Client: The target is the phosphocarrier protein NPr from Alphaproteobacteria: MQDTYSERFEIINEKGLHARAAAKLVETVERYDATAEIFKDGLQACGNSIMGLLMLAASRGTFIDVNTNGNQAKDLSEAIGVLIAARFGEDF

The starting nanobody, numbered sequentially along its chain, is: DVQLVESGGGLVQPGGSLRLSCAASGFTINDYNMSWFRQAPGKEREFIGAILRNGDETYYADSEKGRFTISRDNSKNTLYLQMNSLRPEDTAVYYCAAIRRGFVRDEETYDYWGQGTLVTVSS

Backbone model:
Amino acid sequence: MQDTYSERFEIINEKGLHARAAAKLVETVERYDATAEIFKDGLQACGNSIMGLLMLAASRGTFIDVNTNGNQAKDLSEAIGVLIAARFGEDF
Amino acid sequence: DVQLVESGGGLVQPGGSLRLSCAASGFTINDYNMSWFRQAPGKEREFIGAILRNGDETYYADSEKGRFTISRDNSKNTLYLQMNSLRPEDTAVYYCAAIRRGFVRDEETYDYWGQGTLVTVSS
């Protein structure tokens, strides 16, 4: 059985996990041989679902929990962390 | 101070059931992934299963084969392990543990450990 990598990230960009940010997150997830499940306040979304990610309503200053599975579970988790720290490529 | 205290261990006959509890203090279990491990005499400690924070996903080692169920009660800050159809090979010290981040099967990365509770399954 494959192991689950678990991490918590703070959303730091002004607009939070909105449509463009969610699209970049999905693009990141799709580059890895791994899957991601993302959680906020009891809500769950698949890391490859833009609509699911939008429904989390993850705004600036809130936290998301990310569980990754697969051959590149840790690599994917780290890539998601880098993307969030870079504000999804947004200036603010 | 952080503390995990297991209870509910004891002597049980083969085929019996037992429910272990793990009471946590000094932190909120919903902020951690919570796991059960066990160590049989003369063996390495092995992962039994985990319940992940924020969504309550559960993962079990293949060896438990549907006999064990992990749950938690956030209002009591307590983790549970329900064990059914117990066999002599389930005799072990059972530990609860908490991990904030990382691989849930990797015992070296766990932040907190309980002292363990002994389960003896004797025919």

Consultant: Every structure and every effect on binding here is a computed judgment of a modelled interface, not a measurement.

Client: Which way does affinity move with N54K+G102F?

Consultant: Sharply downward, by prediction. In the parent, CDR2's N54 lies against target F39 and hydrogen-bonds to target D65 and the G42 backbone, while CDR3's G102 pairs backbone to backbone with target S6. The candidate has no reliable placement, and neither mutation can be blamed alone.

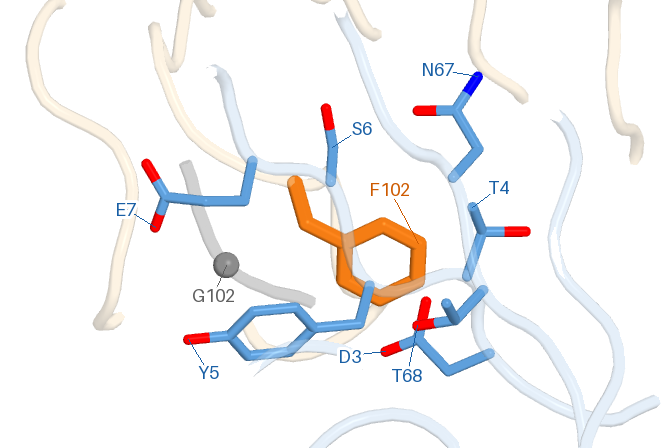
G102F is laid onto the parent's pose near target Y5, S6 and E7, with the old side chain gray, the new one orange and target residues blue. Only one of the repeated predictions is pictured each time, with dashes for its possible hydrogen bonds; the text follows the consensus of the predictions, so the two can differ.

Client: Does G102S damage the interface?

Consultant: Yes, predicted binding suffers badly, and no convincing complex forms. Glycine's backbone bond to target S6 probably requires a close approach or a loop shape that even serine disturbs.

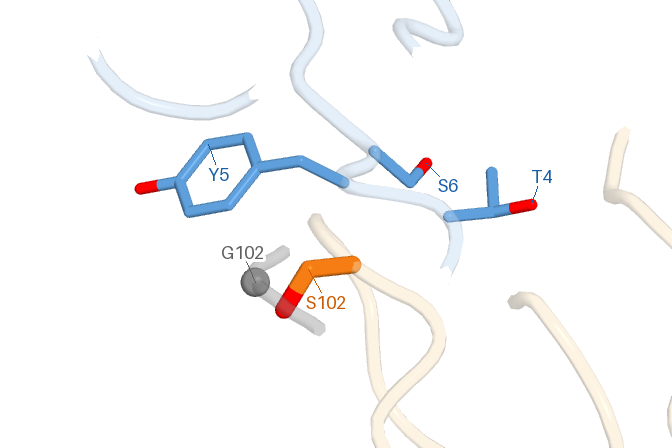
G102S is overlaid on the parent's pose beside target T4, Y5 and S6.

Client: How does binding shift, if at all, with E57S+D106K?

Consultant: It is predicted to shift upward, and this candidate becomes the parent. CDR2's E57 sits near target E37, acid against acid, whereas serine is neutral and just grazes target F39. CDR3 position 106 only brushes target D3 before and after. Reduced repulsion is plausible, but the credit belongs to the pair.

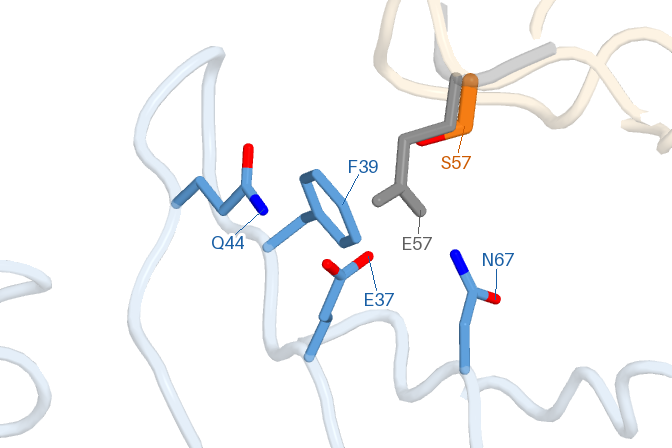
E57S is shown with target E37, F39, Q44 and N67.

Client: Is F103P+R105E likely to hurt the interaction?

Consultant: Yes, the predicted harm is severe. In the parent's CDR3, F103 rests against target D3, Y5 and K74, and R105 lies along target D3, bonding to it through the binder's backbone. Removing the aromatic ring and putting an acid near that aspartate could both explain why the candidate cannot be placed reliably.

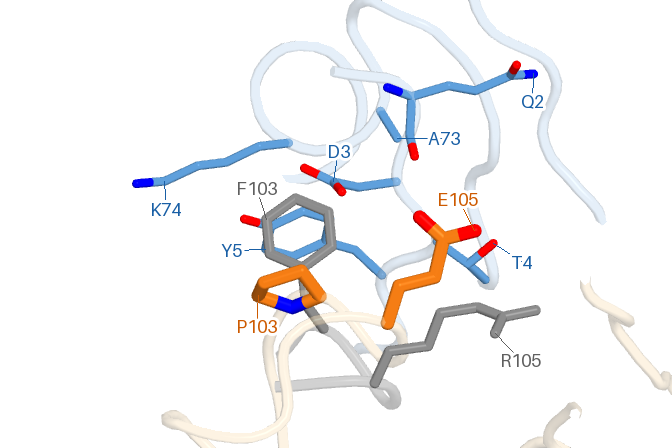
F103P+R105E is shown with target D3, Y5 and K74.

Client: Where does affinity go with R105I?

Consultant: Steeply down in the prediction, with no dependable binding arrangement. Arginine's long, positive side chain suits the acidic target D3, and branched, nonpolar isoleucine is presumably a poor substitute.

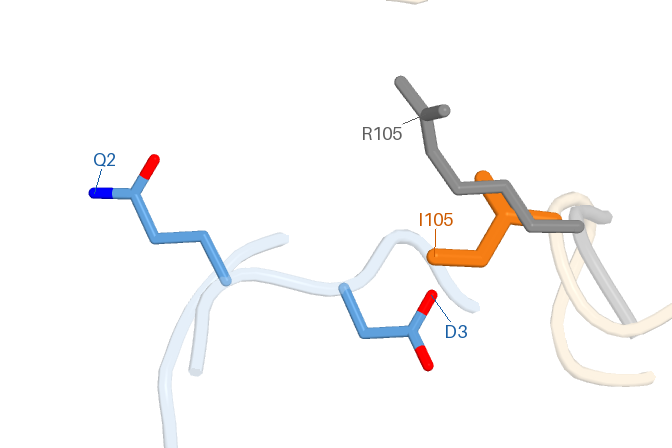
R105I appears beside target Q2 and D3.

Client: Does N33F harm the interface?

Consultant: Yes, binding is expected to suffer. CDR1's N33 hydrogen-bonds to target S6. Phenylalanine still touches that serine but cannot supply the bond, which suggests this spot prefers a polar partner. A like-charge approach between binder R100 and target R8 also disappears, without rescuing the candidate.

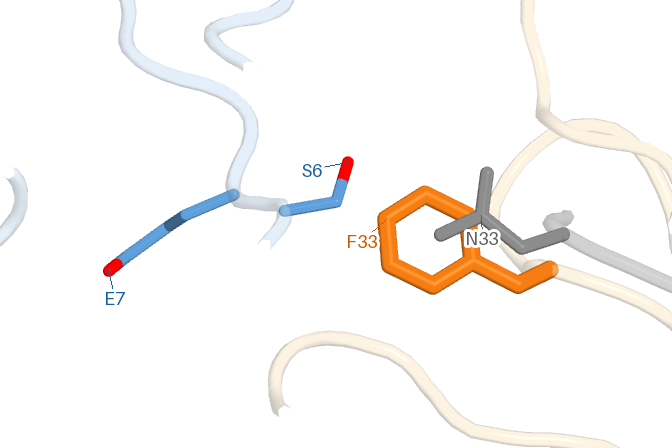
N33F appears with target S6 and E7.

Client: What shift, if any, comes with N54D?

Consultant: Modelled binding shifts upward, making this the new parent. Aspartate keeps the contacts with target F39 and D65, but hydrogen-bonds to target N67 instead of D65. Binder R100 also no longer sits close to target R8. The similar shape with a new bonding partner may explain the gain, despite the neighboring acid.

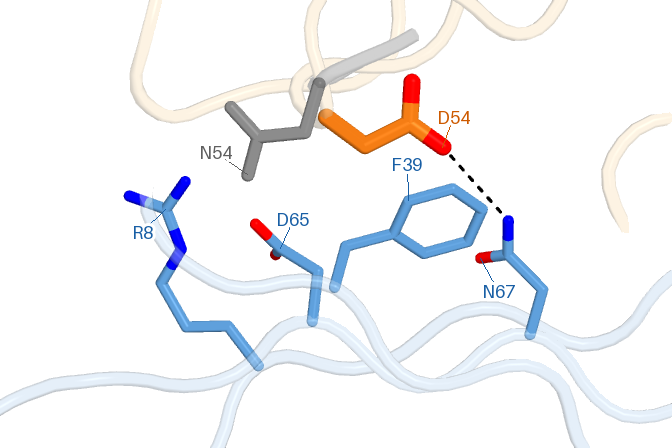
N54D is shown among target R8, F39, D65 and N67.

Client: Would S57Q+R105G hurt the interaction?

Consultant: Yes, it is predicted to. Glutamine only skims target E37, F39 and N67. Glycine keeps the backbone bond to target D3, but gives up arginine's packing there and its bond to the target's Q2 backbone. Binder D54 also loses its bond to target N67 and sits near the like charge of target D65. Either mutation could contribute.

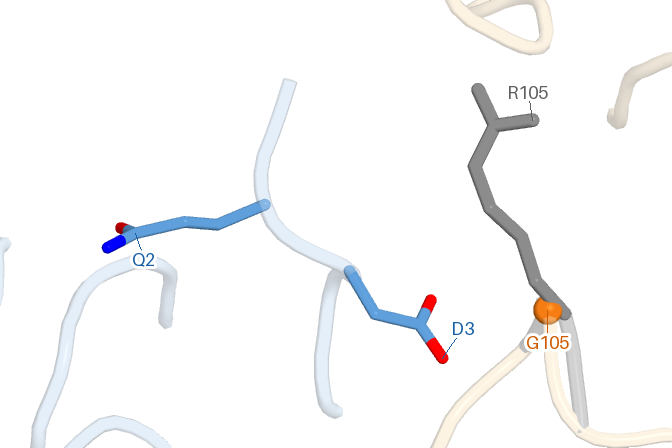
R105G is shown beside target Q2 and D3.

Client: In which direction does R53W+F103P take affinity?

Consultant: Far downward, as computed, leaving no trustworthy pose. CDR2's R53 forms a salt bridge with target D65 and leans on target R8 despite their shared charge. Tryptophan cannot keep that bridge, and proline removes the ring that meets target M1, D3, Y5 and K74, so two patches are probably disturbed together.

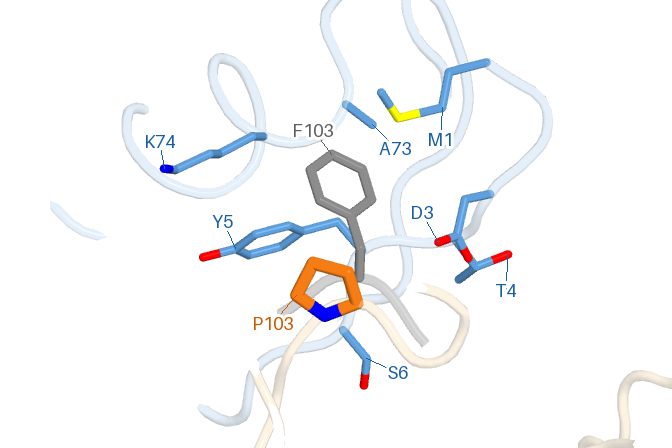
F103P is laid onto the parent's pose near target M1, D3, Y5 and K74.

Client: Is F103D damaging to the interface?

Consultant: Yes, predicted binding suffers greatly, and the nanobody finds no settled position. Aspartate offers little of the broad surface that phenylalanine presents to target Y5 and K74, and it may repel target D3.

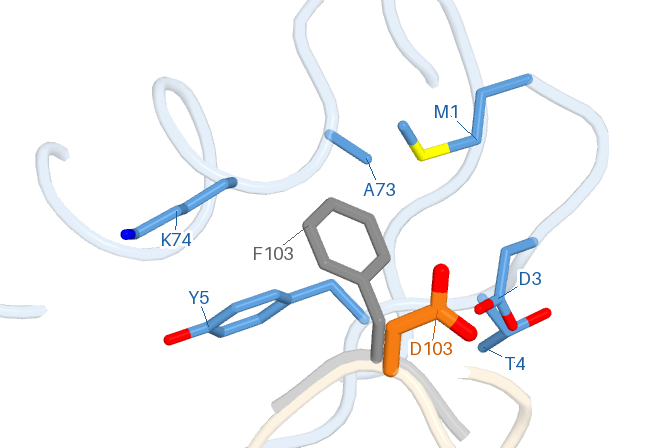
F103D is overlaid on the parent's pose among target M1, D3, Y5 and K74.

Client: How does binding respond to R105N?

Consultant: It shifts downward in the prediction. Asparagine trades arginine's bond to the target's Q2 backbone for bonds to target D3 and the T4 backbone. It and binder F47 touch target M1, and binder K106 gains a salt bridge to target D3. However, binder D31 loses its bridge to target R8, and binder V104 its backbone bond to target D3. The new contacts apparently don't repay the rearrangement.

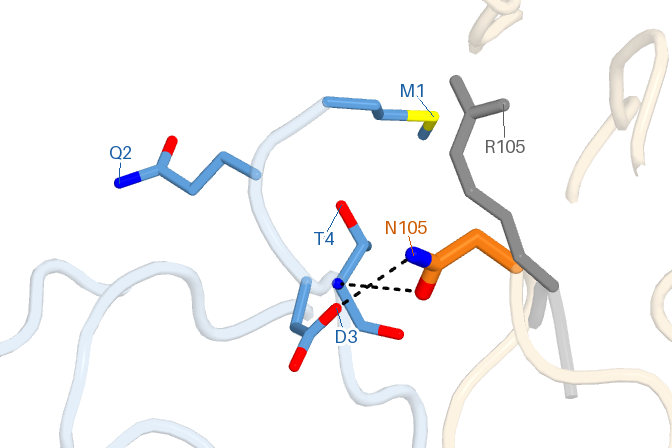
R105N appears with target M1, Q2, D3 and T4.

Client: Is R105E alone likely to hurt?

Consultant: Yes, weaker binding is expected. Glutamate contacts target M1, D3 and T4 and bonds to the T4 backbone, but brings negative charge beside D3. Again binder K106 gains its bridge while D31 and V104 lose the same bonds. Since neutral replacements also fare worse than arginine, repulsion can be only part of the reason.

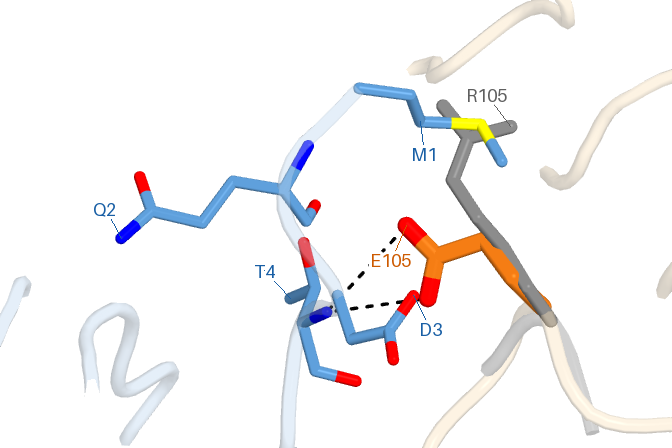
R105E is drawn with target M1, Q2, D3 and T4.

Client: Which way does G102F alone move affinity?

Consultant: Strongly downward, by prediction, with no credible complex to preserve the backbone bond to target S6. Both small serine and bulky phenylalanine are very costly here, suggesting a need for glycine itself.

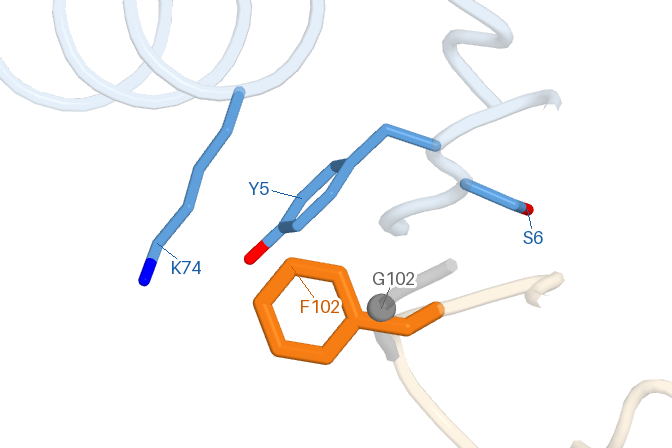
G102F is laid onto the parent's pose beside target Y5, S6 and K74.

Client: Does F103P by itself damage the interface?

Consultant: Yes, modelled binding suffers. Of phenylalanine's partners, proline keeps only target Y5. Binder D31 and R53 lose their salt bridges, and D54 nears the like charge of target D65. New contacts from binder L52 to target N67 and binder S57 to target E37 don't appear to compensate. The same parent fares much worse with R53W+F103P, so R53W seems to add harm in that pairing.

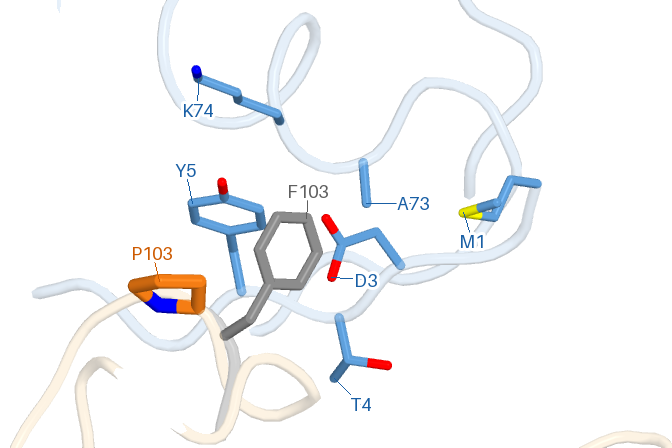
F103P is shown among target M1, D3, Y5 and K74.

Client: Does binding shift at all with I99A?

Consultant: It is predicted to shift upward, and the candidate becomes the parent. Neither side chain at this CDR3 position makes steady contact with the target. Binder D31 loses its bridge to target R8, and binder R105 its bond to target Q2, so the contacts don't explain the gain.

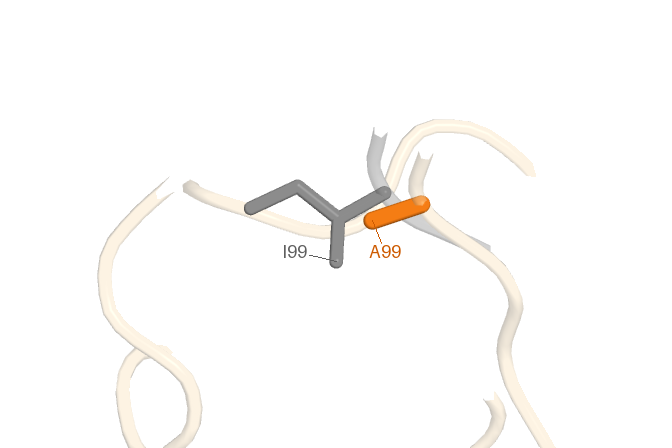
I99A is shown with no target residue close enough to draw.

Client: Would R101E+G102A hurt the interaction?

Consultant: Yes, heavily, according to the prediction, and no reliable pose remains. CDR3's R101 lies against target E7 and forms a salt bridge with it, which glutamate would turn into repulsion. Alanine may also disturb the backbone pairing with target S6, but the two effects cannot be separated.

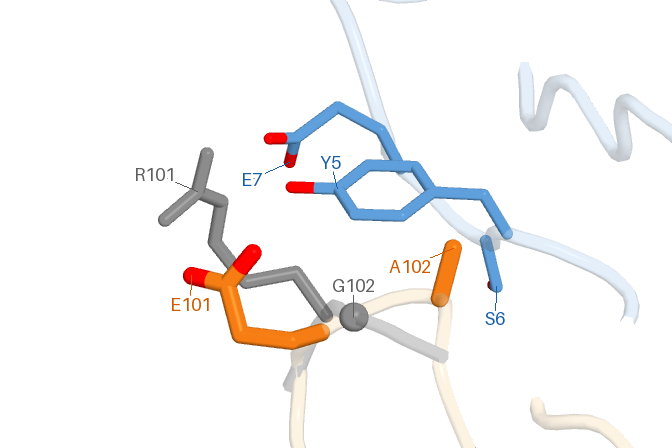
R101E+G102A is overlaid on the parent's pose near target Y5, S6 and E7.

Client: Which design ranks best overall?

Consultant: The one carrying N54D+E57S+I99A+D106K, whose predicted binding is far better than the start's: DVQLVESGGGLVQPGGSLRLSCAASGFTINDYNMSWFRQAPGKEREFIGAILRDGDSTYYADSEKGRFTISRDNSKNTLYLQMNSLRPEDTAVYYCAAARRGFVRKEETYDYWGQGTLVTVSS

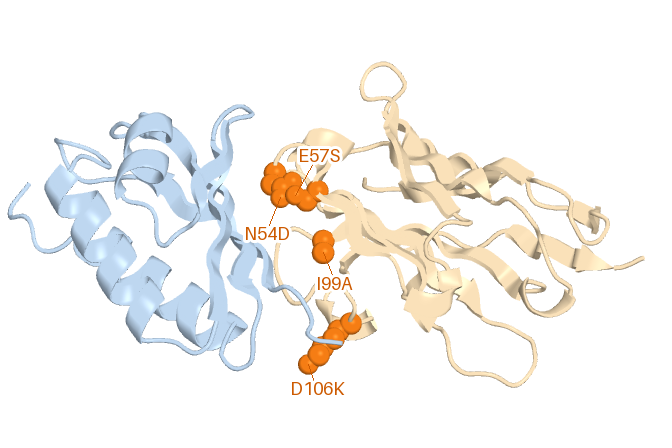
The whole final complex shows the target in pale blue and the binder in pale orange, with side chains that differ from the start as orange spheres.

Client: What does this target want from a binder?

Consultant: The predictions favor a CDR3 that runs along target residues D3 to E7, with binder G102 and V104 pairing backbones with target S6 and T4. Around them, they favor R101 bridging to target E7, an aromatic F103 against target D3, Y5 and K74, and R105 alongside target D3. In the other loops, they favor polar N33 bonding to target S6, R53 resting on target R8, and D54 touching target F39 while bonding to target N67. They also prefer a small alanine at binder position 99, and S57 with K106 over two acids, though only as a pair.

They argue against adding a side chain at binder position 102, removing the aromatic ring at 103, replacing the arginine at 105, or trading the hydrogen bond at 33 for bulk.